# Mutating a minibinder against transcription elongation factor GreA

The starting design was a helical, 73-residue minibinder that met GreA from Bacillota through three helices and their neighbouring loops. All structures and binding outcomes described here were computed, and none was measured in an experiment.

Target sequence: MAEEKIYKLTQNGYNELQEELSNRKTVIRSEISERIEAAKAQGDLSENSEYDDAREAQGKNESRINEIEDILKHCVIVEDTGDDNVVAFGSVVKLKDMQTKKEEVYTIVGSKEINFFENKISEESPVGAAVIGKKKGNTVEVVTPQGKLKYKIVSVEKDSKKDDDKDGK

Starting binder: GGESEDEIIERLLRKFSVDDIYEIYAYVAGPEPNLTKEELENMSREDRLKLVYFMYKLLGGNLDIEEFRRALQ

This is the structural model for those sequences.
């Protein structure tokens, strides 16, 4: 059972992954190599925790590199070109919790761009999935393990994006 | 007296283990969460407070780990 996964990314998400990949293939890979060589200089590799730690870091870094390369090879950058009032991938939505009356702003992104510091939630998350396709003014229900939530979609905006083939020439 | 949201979040952070926080985060993030337990363990206390608040908001201002786990079974 092989899955070919296509990763939806915003333009900003794509750019961030490219930067991470570059850093991991250059700076981080070199730093880990230096750690391994320094640990080998201490001798007795069979009882060398610094060597084991460095080798583990190497494996993790190479695994992440492969993951990012796979994501970038199988991604599509999704632009939100639909109706401004309809929640879509990349939309910035203001949701009002109908029980607490609190409002919060969320950006609907792909799973590889989830970020709790910036209220970026996945379109496949319970809240994200419930709002996709709905319009400003709609109320949605989200069933959670602890009960039902009701949110009103107060506003829907397109995320600011760069459609830029103008970067330098 | 009611408890402020900050006080509630602080109490939840003290109550929840790293495993508890990760399990809840994996639910609110969806089927492919992008945070590992190691990253969570390495977060500052301030960042973990922000994470717990994020989860609390997305779960309607109510977060009980035992109810959460029972409902997922």
């Amino acid at each position: 059972m092989a899955e070919e996964k296509i990763y939806k990314l915003t333009q900003n998400g794509y750019n961030e992954l490219q930067e991470e990949l570059s850093n991991r293939k250059t700076v981080i890979r070199s730093e880990i190599s230096e750690r391994i060589e320094a640990a080998k200089a201490q001798g007795d590799l069979s009882e060398n925790s610094e060597y084991d730690d460095a080798r583990e870091a190497q494996g993790k870094n190479e695994s992440r590199i492969n993951e990012i390369e796979d994501i970038l090879k199988h991604c599509v950058i999704v632009e939100d070109t639909g109706d401004d009032n309809v929640v879509a991938f990349g939309s910035v939505v203001k949701l009002k919790d109908m029980q607490t009356k609190k409002e919060e702003v969320y950006t609907i992104v792909g799973s590889k761009e989830i970020n709790f510091f910036e209220n970026k939630i996945s379109e496949e998350s319970p809240v994200g999935a419930a709002v996709i396709g709905k319009k400003k003014g709609n109320t949605v229900e989200v069933v959670t393990p602890q009960g039902k939530l009701k949110y009103k979609i107060v506003s829907v905006e397109k995320d600011s994006k760069k459609d830029d083939d103008k970067d330098g020439k | 007296g009611g408890e402020s949201e900050d006080e509630i979040i602080e109490r939840l952070l003290r109550k929840f283990s790293v495993d508890d926080i990760y399990e809840i985060y994996a639910y609110v993030a969806g089927p492919e969460p992008n945070l590992t337990k190691e990253e969570l363990e390495n977060m500052s206390r301030e960042d973990r407070l922000k994470l717990v608040y994020f989860m609390y908001k997305l779960l309607g201002g109510n977060l009980d780990i035992e109810e959460f786990r029972r409902a997922l079974q």

The binder's fourth helix laid Leu51, Phe54 and Leu58 across a hydrophobic surface that included target Tyr106, Phe116, Ile121 and Val127, while binder Lys57 formed a salt bridge with target Glu104. Tyr27 from the binder's second helix and Phe68 from its fifth both rested against target Pro145. A binder loop carrying Pro31, Glu32 and Asn34 added packing and polar contacts.

Each trial mutated the working design, meaning the best so far, and was judged against it. Only improvements were carried forward.

## Trial 1: A29L

A29L was predicted to weaken binding. The alanine in the second helix had only grazed target Ile114, Ser122 and Ser125. Leucine packed against Ile114, but binder Tyr27 lost contact with target Thr144, and binder Glu32 lost its hydrogen bond to target Ser111. The added bulk may have displaced these neighbours.

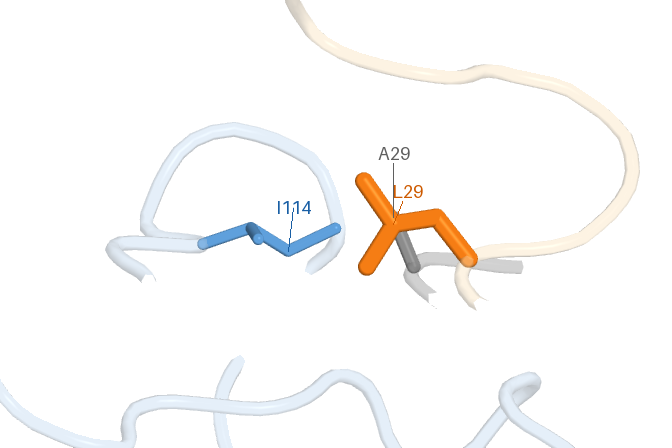
A29L beside target Ile114, with the old side chain gray, the new one orange and the target blue. Each close-up shows one of several predicted models, with close polar atoms joined by dashes; the discussion ignores those that don't recur across predictions.

## Trial 2: L51I and L58N

Together, L51I and L58N greatly weakened predicted binding. These fourth-helix leucines had covered target Phe116, Tyr106 and Val127, and the variant could not be placed reliably. A polar amide probably suited this greasy surface poorly, although neither mutation was tested alone.

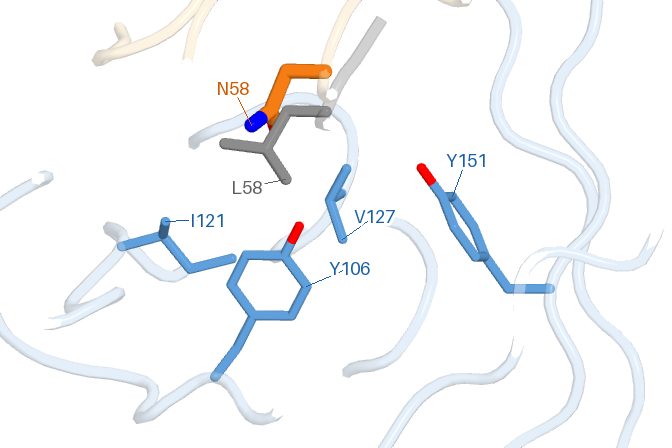
L58N with target Tyr106, Ile121, Val127 and Tyr151.

## Trial 3: N34Y and L51F

N34Y with L51F was predicted to weaken binding sharply. Binder Asn34 had hydrogen-bonded to the backbone of target Ile114, and binder Leu51 had lain against target Phe116. Either new ring might have crowded its site, but no dependable model of the complex emerged to show this.

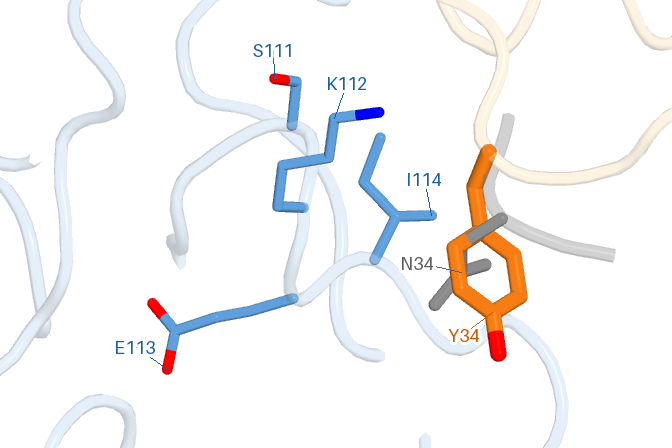
N34Y beside target Ser111 through Ile114.

## Trial 4: Y27R

On its own, Y27R weakened predicted binding severely. The tyrosine had nestled against target Pro126, Thr144 and Pro145 and hydrogen-bonded to the backbone of target Val143. With arginine, the binder's placement became uncertain. A flexible, charged chain was probably a poor substitute for a flat ring against prolines.

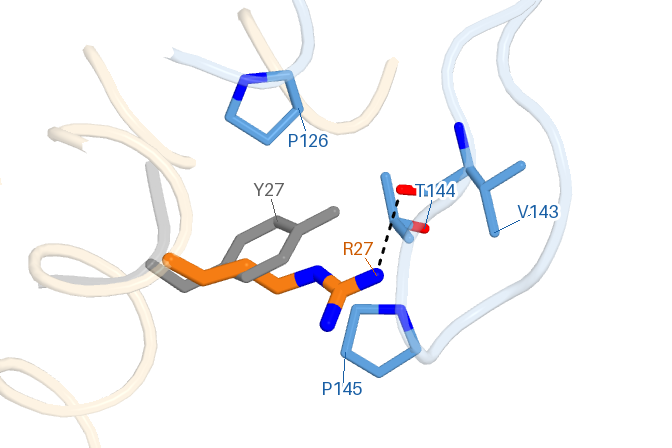
Y27R with target Pro126, Val143, Thr144 and Pro145.

## Trial 5: L51S

L51S was expected to weaken binding. Leucine had packed against target Phe116, whereas serine merely brushed that ring and the adjacent Phe117. A small polar group presumably offered little to this aromatic patch.

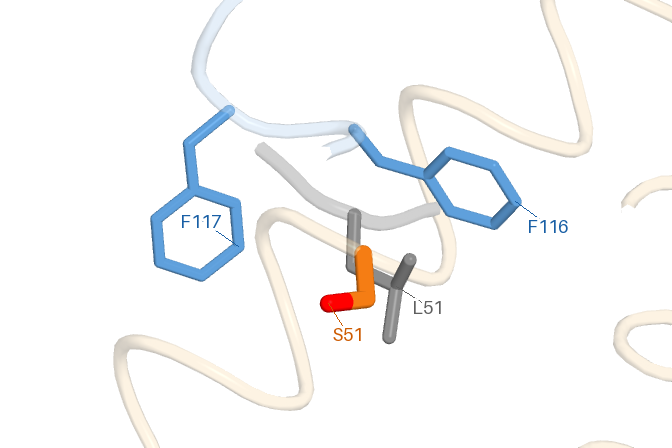
L51S beside target Phe116 and Phe117.

## Trial 6: L51R

At the same position, L51R was predicted to weaken binding greatly. Arginine lay against target Phe117 instead of Phe116. Binder Glu32 also lost its hydrogen bond to target Ser111, and binder Lys57 its packing against target Glu104, suggesting that the long, charged chain disturbed the wider fit.

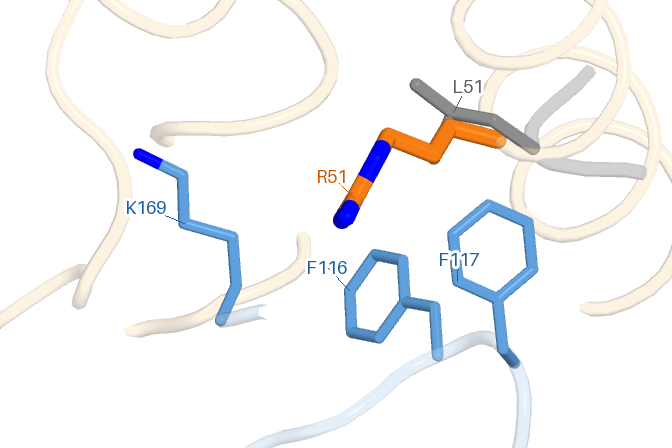
L51R with target Phe116, Phe117 and Lys169.

## Trial 7: F16Y and Y27F

F16Y and Y27F left predicted binding about the same and were not retained. Binder position 16 had no lasting target contact before or after. Binder Phe27 preserved the ring's packing but lacked the hydrogen bond to target Val143, and binder Leu72 slipped off target Pro145. The ring therefore seemed more important than its hydroxyl.

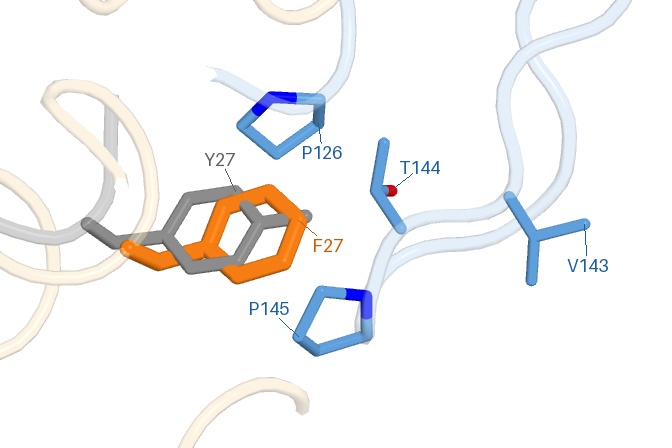
Y27F with target Pro126, Val143, Thr144 and Pro145.

## Trial 8: N34V and M43V

Modelled binding weakened markedly with N34V and M43V, and the binder found no convincing orientation. Valine's side chain could not reproduce the asparagine's hydrogen bond to target Ile114. Binder Met43 had lacked a steady target contact but might have supported the fold, so the cause remained open.

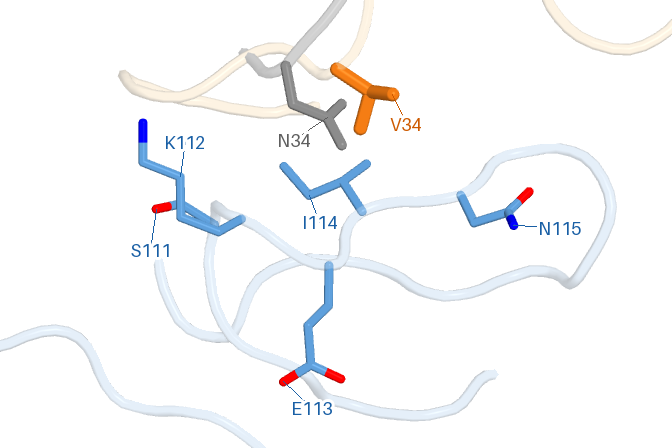
N34V, overlaid on the earlier design's pose, beside target Ser111 through Asn115.

## Trial 9: L63I

L63I was predicted to strengthen binding and entered the working design. This loop residue only skimmed target Gln146 in either form. However, binder Leu59 gained a backbone hydrogen bond to that glutamine, binder Glu67 packed against it, and binder Glu32 settled against target Ser111. The benefit seemed indirect, perhaps because the beta-branched isoleucine favored a better-fitting loop shape.

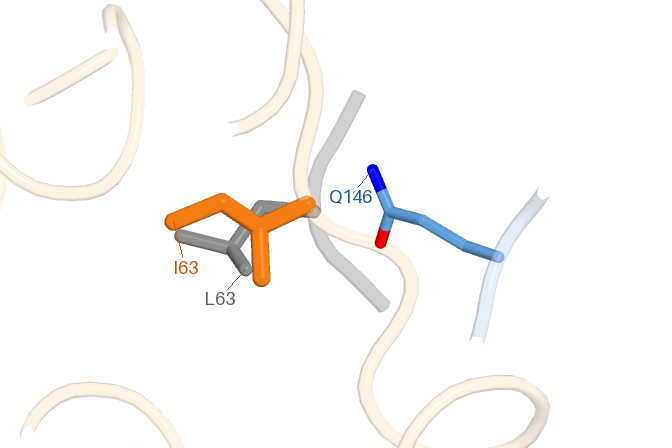
L63I near target Gln146.

## Trial 10: V28I and L58W

Combining V28I with L58W greatly weakened computed binding. Binder Val28 had scarcely reached target Ser125 and Pro126, while binder Leu58 had fitted against target Tyr106 and Val127. Tryptophan may have been too large, but the variant's placement was unreliable and the two effects could not be separated.

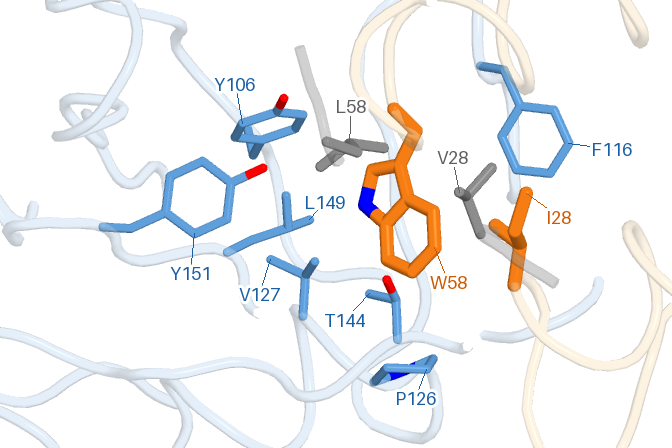
L58W and V28I amid target residues including Tyr106, Phe116, Pro126 and Val127.

## Trial 11: N34Q

N34Q was predicted to weaken binding. In the working design, Asn34 had hydrogen-bonded to the backbone of target Lys112; glutamine, one methylene longer, bonded to that of target Ser111. Packing around target Phe116 was rearranged, and binder Lys57 lost a backbone hydrogen bond to target Tyr151. The amide's reach apparently mattered as well as its chemistry.

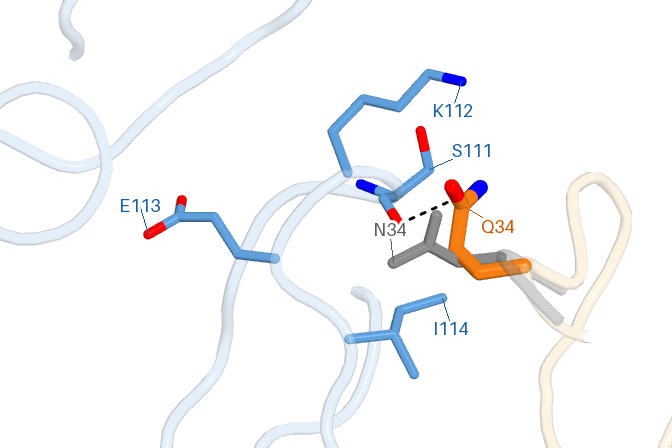
N34Q beside target Ser111 through Ile114.

## Trial 12: F16L and D20E

F16L with D20E strengthened predicted binding, and both were carried forward. Neither binder position, 16 in a loop or 20 in the second helix, touched the target steadily before or after. The contacts did not explain the gain, and neither mutation could be credited alone.

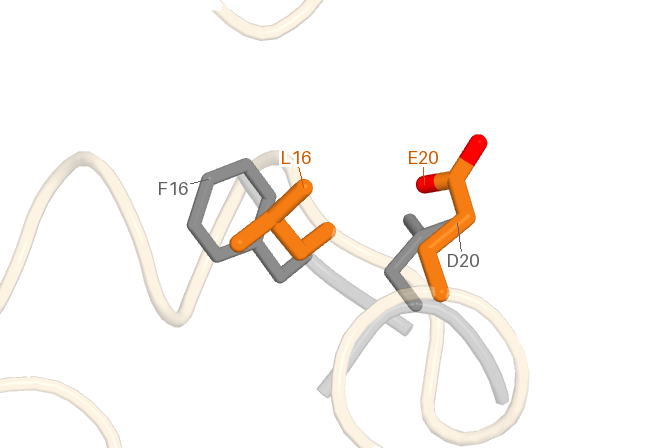
F16L and D20E, with no target residue near enough to draw.

## Trial 13: Y27M and N34W

Y27M and N34W were expected to weaken binding substantially, and they yielded no trustworthy complex. The pair removed both the ring lying against target Pro126 and Pro145 and the amide bonded to the backbone of target Ile114. Either loss could have contributed.

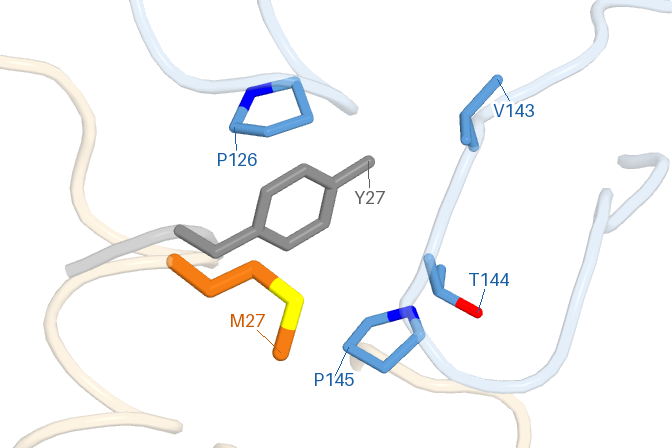
Y27M with target Pro126, Val143, Thr144 and Pro145.

## Trial 14: L51A and N62K

Predicted binding hardly changed with L51A and N62K, so the working design stood. Binder Ala51 still packed against target Phe116, now joined by binder Tyr25, although some contacts elsewhere were lost. Binder Lys62 kept the hydrogen bond to target Gln146, plausibly because a backbone interaction depends little on the side chain.

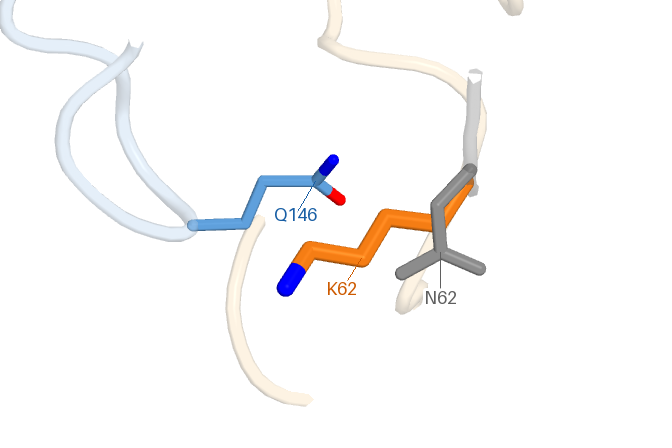
N62K near target Gln146.

## Trial 15: Y27S and L51Y

Y27S with L51Y was predicted to weaken binding greatly. Binder Ser27 retained only the contact with target Pro145. Binder Tyr51 reached both target Phe116 and Phe117, but binder Met43 and Asp47 lost their hold on those rings. Lost packing at one site and crowding at the other were both plausible causes.

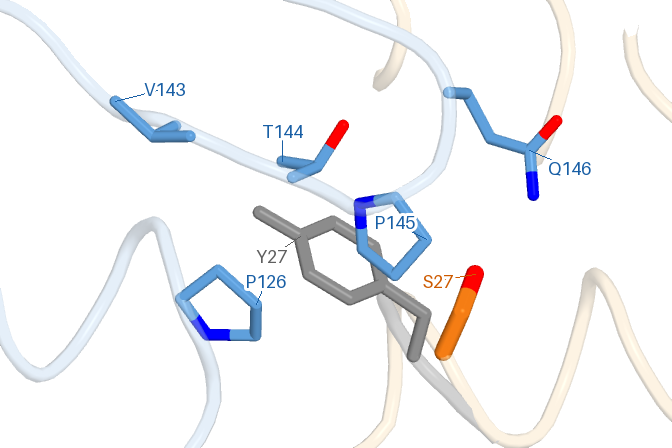
Y27S with target Pro126 and Val143 through Gln146.

## Trial 16: P31Y and I63V

Modelled binding weakened steeply with P31Y and I63V. The loop proline had packed against target Glu124, whereas tyrosine made only glancing contacts; binder Val63 still skimmed target Gln146. Binder Ala29 gained backbone hydrogen bonding to target Ser122 as binder Glu32 let go of target Ser111. This suggested a shifted loop, though either mutation could have been responsible.

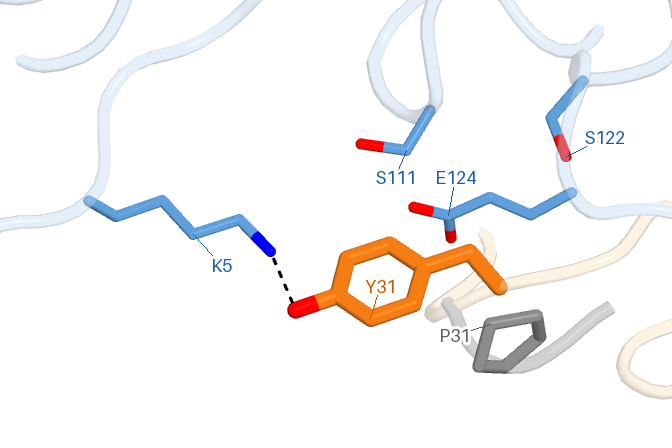
P31Y with target Lys5, Ser111, Ser122 and Glu124.

## Trial 17: L51A and K57Y

L51A paired with K57Y was predicted to weaken binding sharply. Binder Ala51 still met target Phe116. Binder Tyr57 packed against target Lys102 and Glu104 but gave up the salt bridge to Glu104 and a hydrogen bond to target Asn119. Since L51A had been tolerated alongside N62K, losing the lysine was the likelier cause, though it was not isolated.

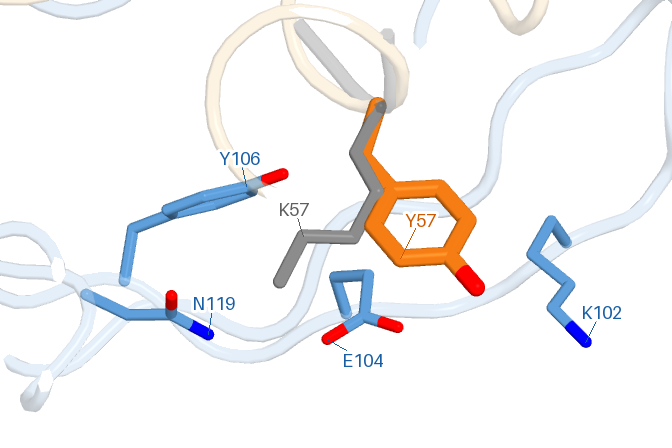
K57Y with target Lys102, Glu104, Tyr106 and Asn119.

## The resulting design

The best design carried F16L, D20E and L63I. It had a confidently modelled interface and was predicted to bind far better than the starting design.

Final binder: GGESEDEIIERLLRKLSVDEIYEIYAYVAGPEPNLTKEELENMSREDRLKLVYFMYKLLGGNIDIEEFRRALQ

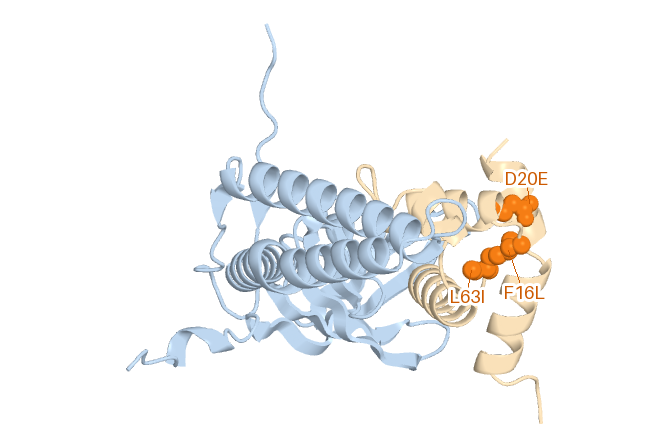
The final complex, with the target pale blue, the binder pale orange and the mutated side chains as orange spheres.

## What GreA wanted from a binder

The predictions favored an aromatic ring at binder position 27, against target Pro126 and Pro145, with the hydroxyl apparently optional. They preferred a nonpolar residue at binder position 51, facing target Phe116: leucine served, as did alanine in one pairing, whereas serine and arginine were unfavorable. At binder position 34, they favored asparagine's short amide for reaching the target backbone.

Paired mutations gave more tentative support to keeping binder Pro31, a positive Lys57 opposite target Glu104, and a medium-sized hydrophobic Leu58 against target Tyr106 and Val127. Binder Phe54 and Phe68 supplied further aromatic packing but were never varied.

Overall, the predictions favored preserving these contacts and avoiding extra bulk at the interface or polar groups on its hydrophobic patches. The modelled gains came from binder residues with little or no target contact: Ile63, and Leu16 together with Glu20.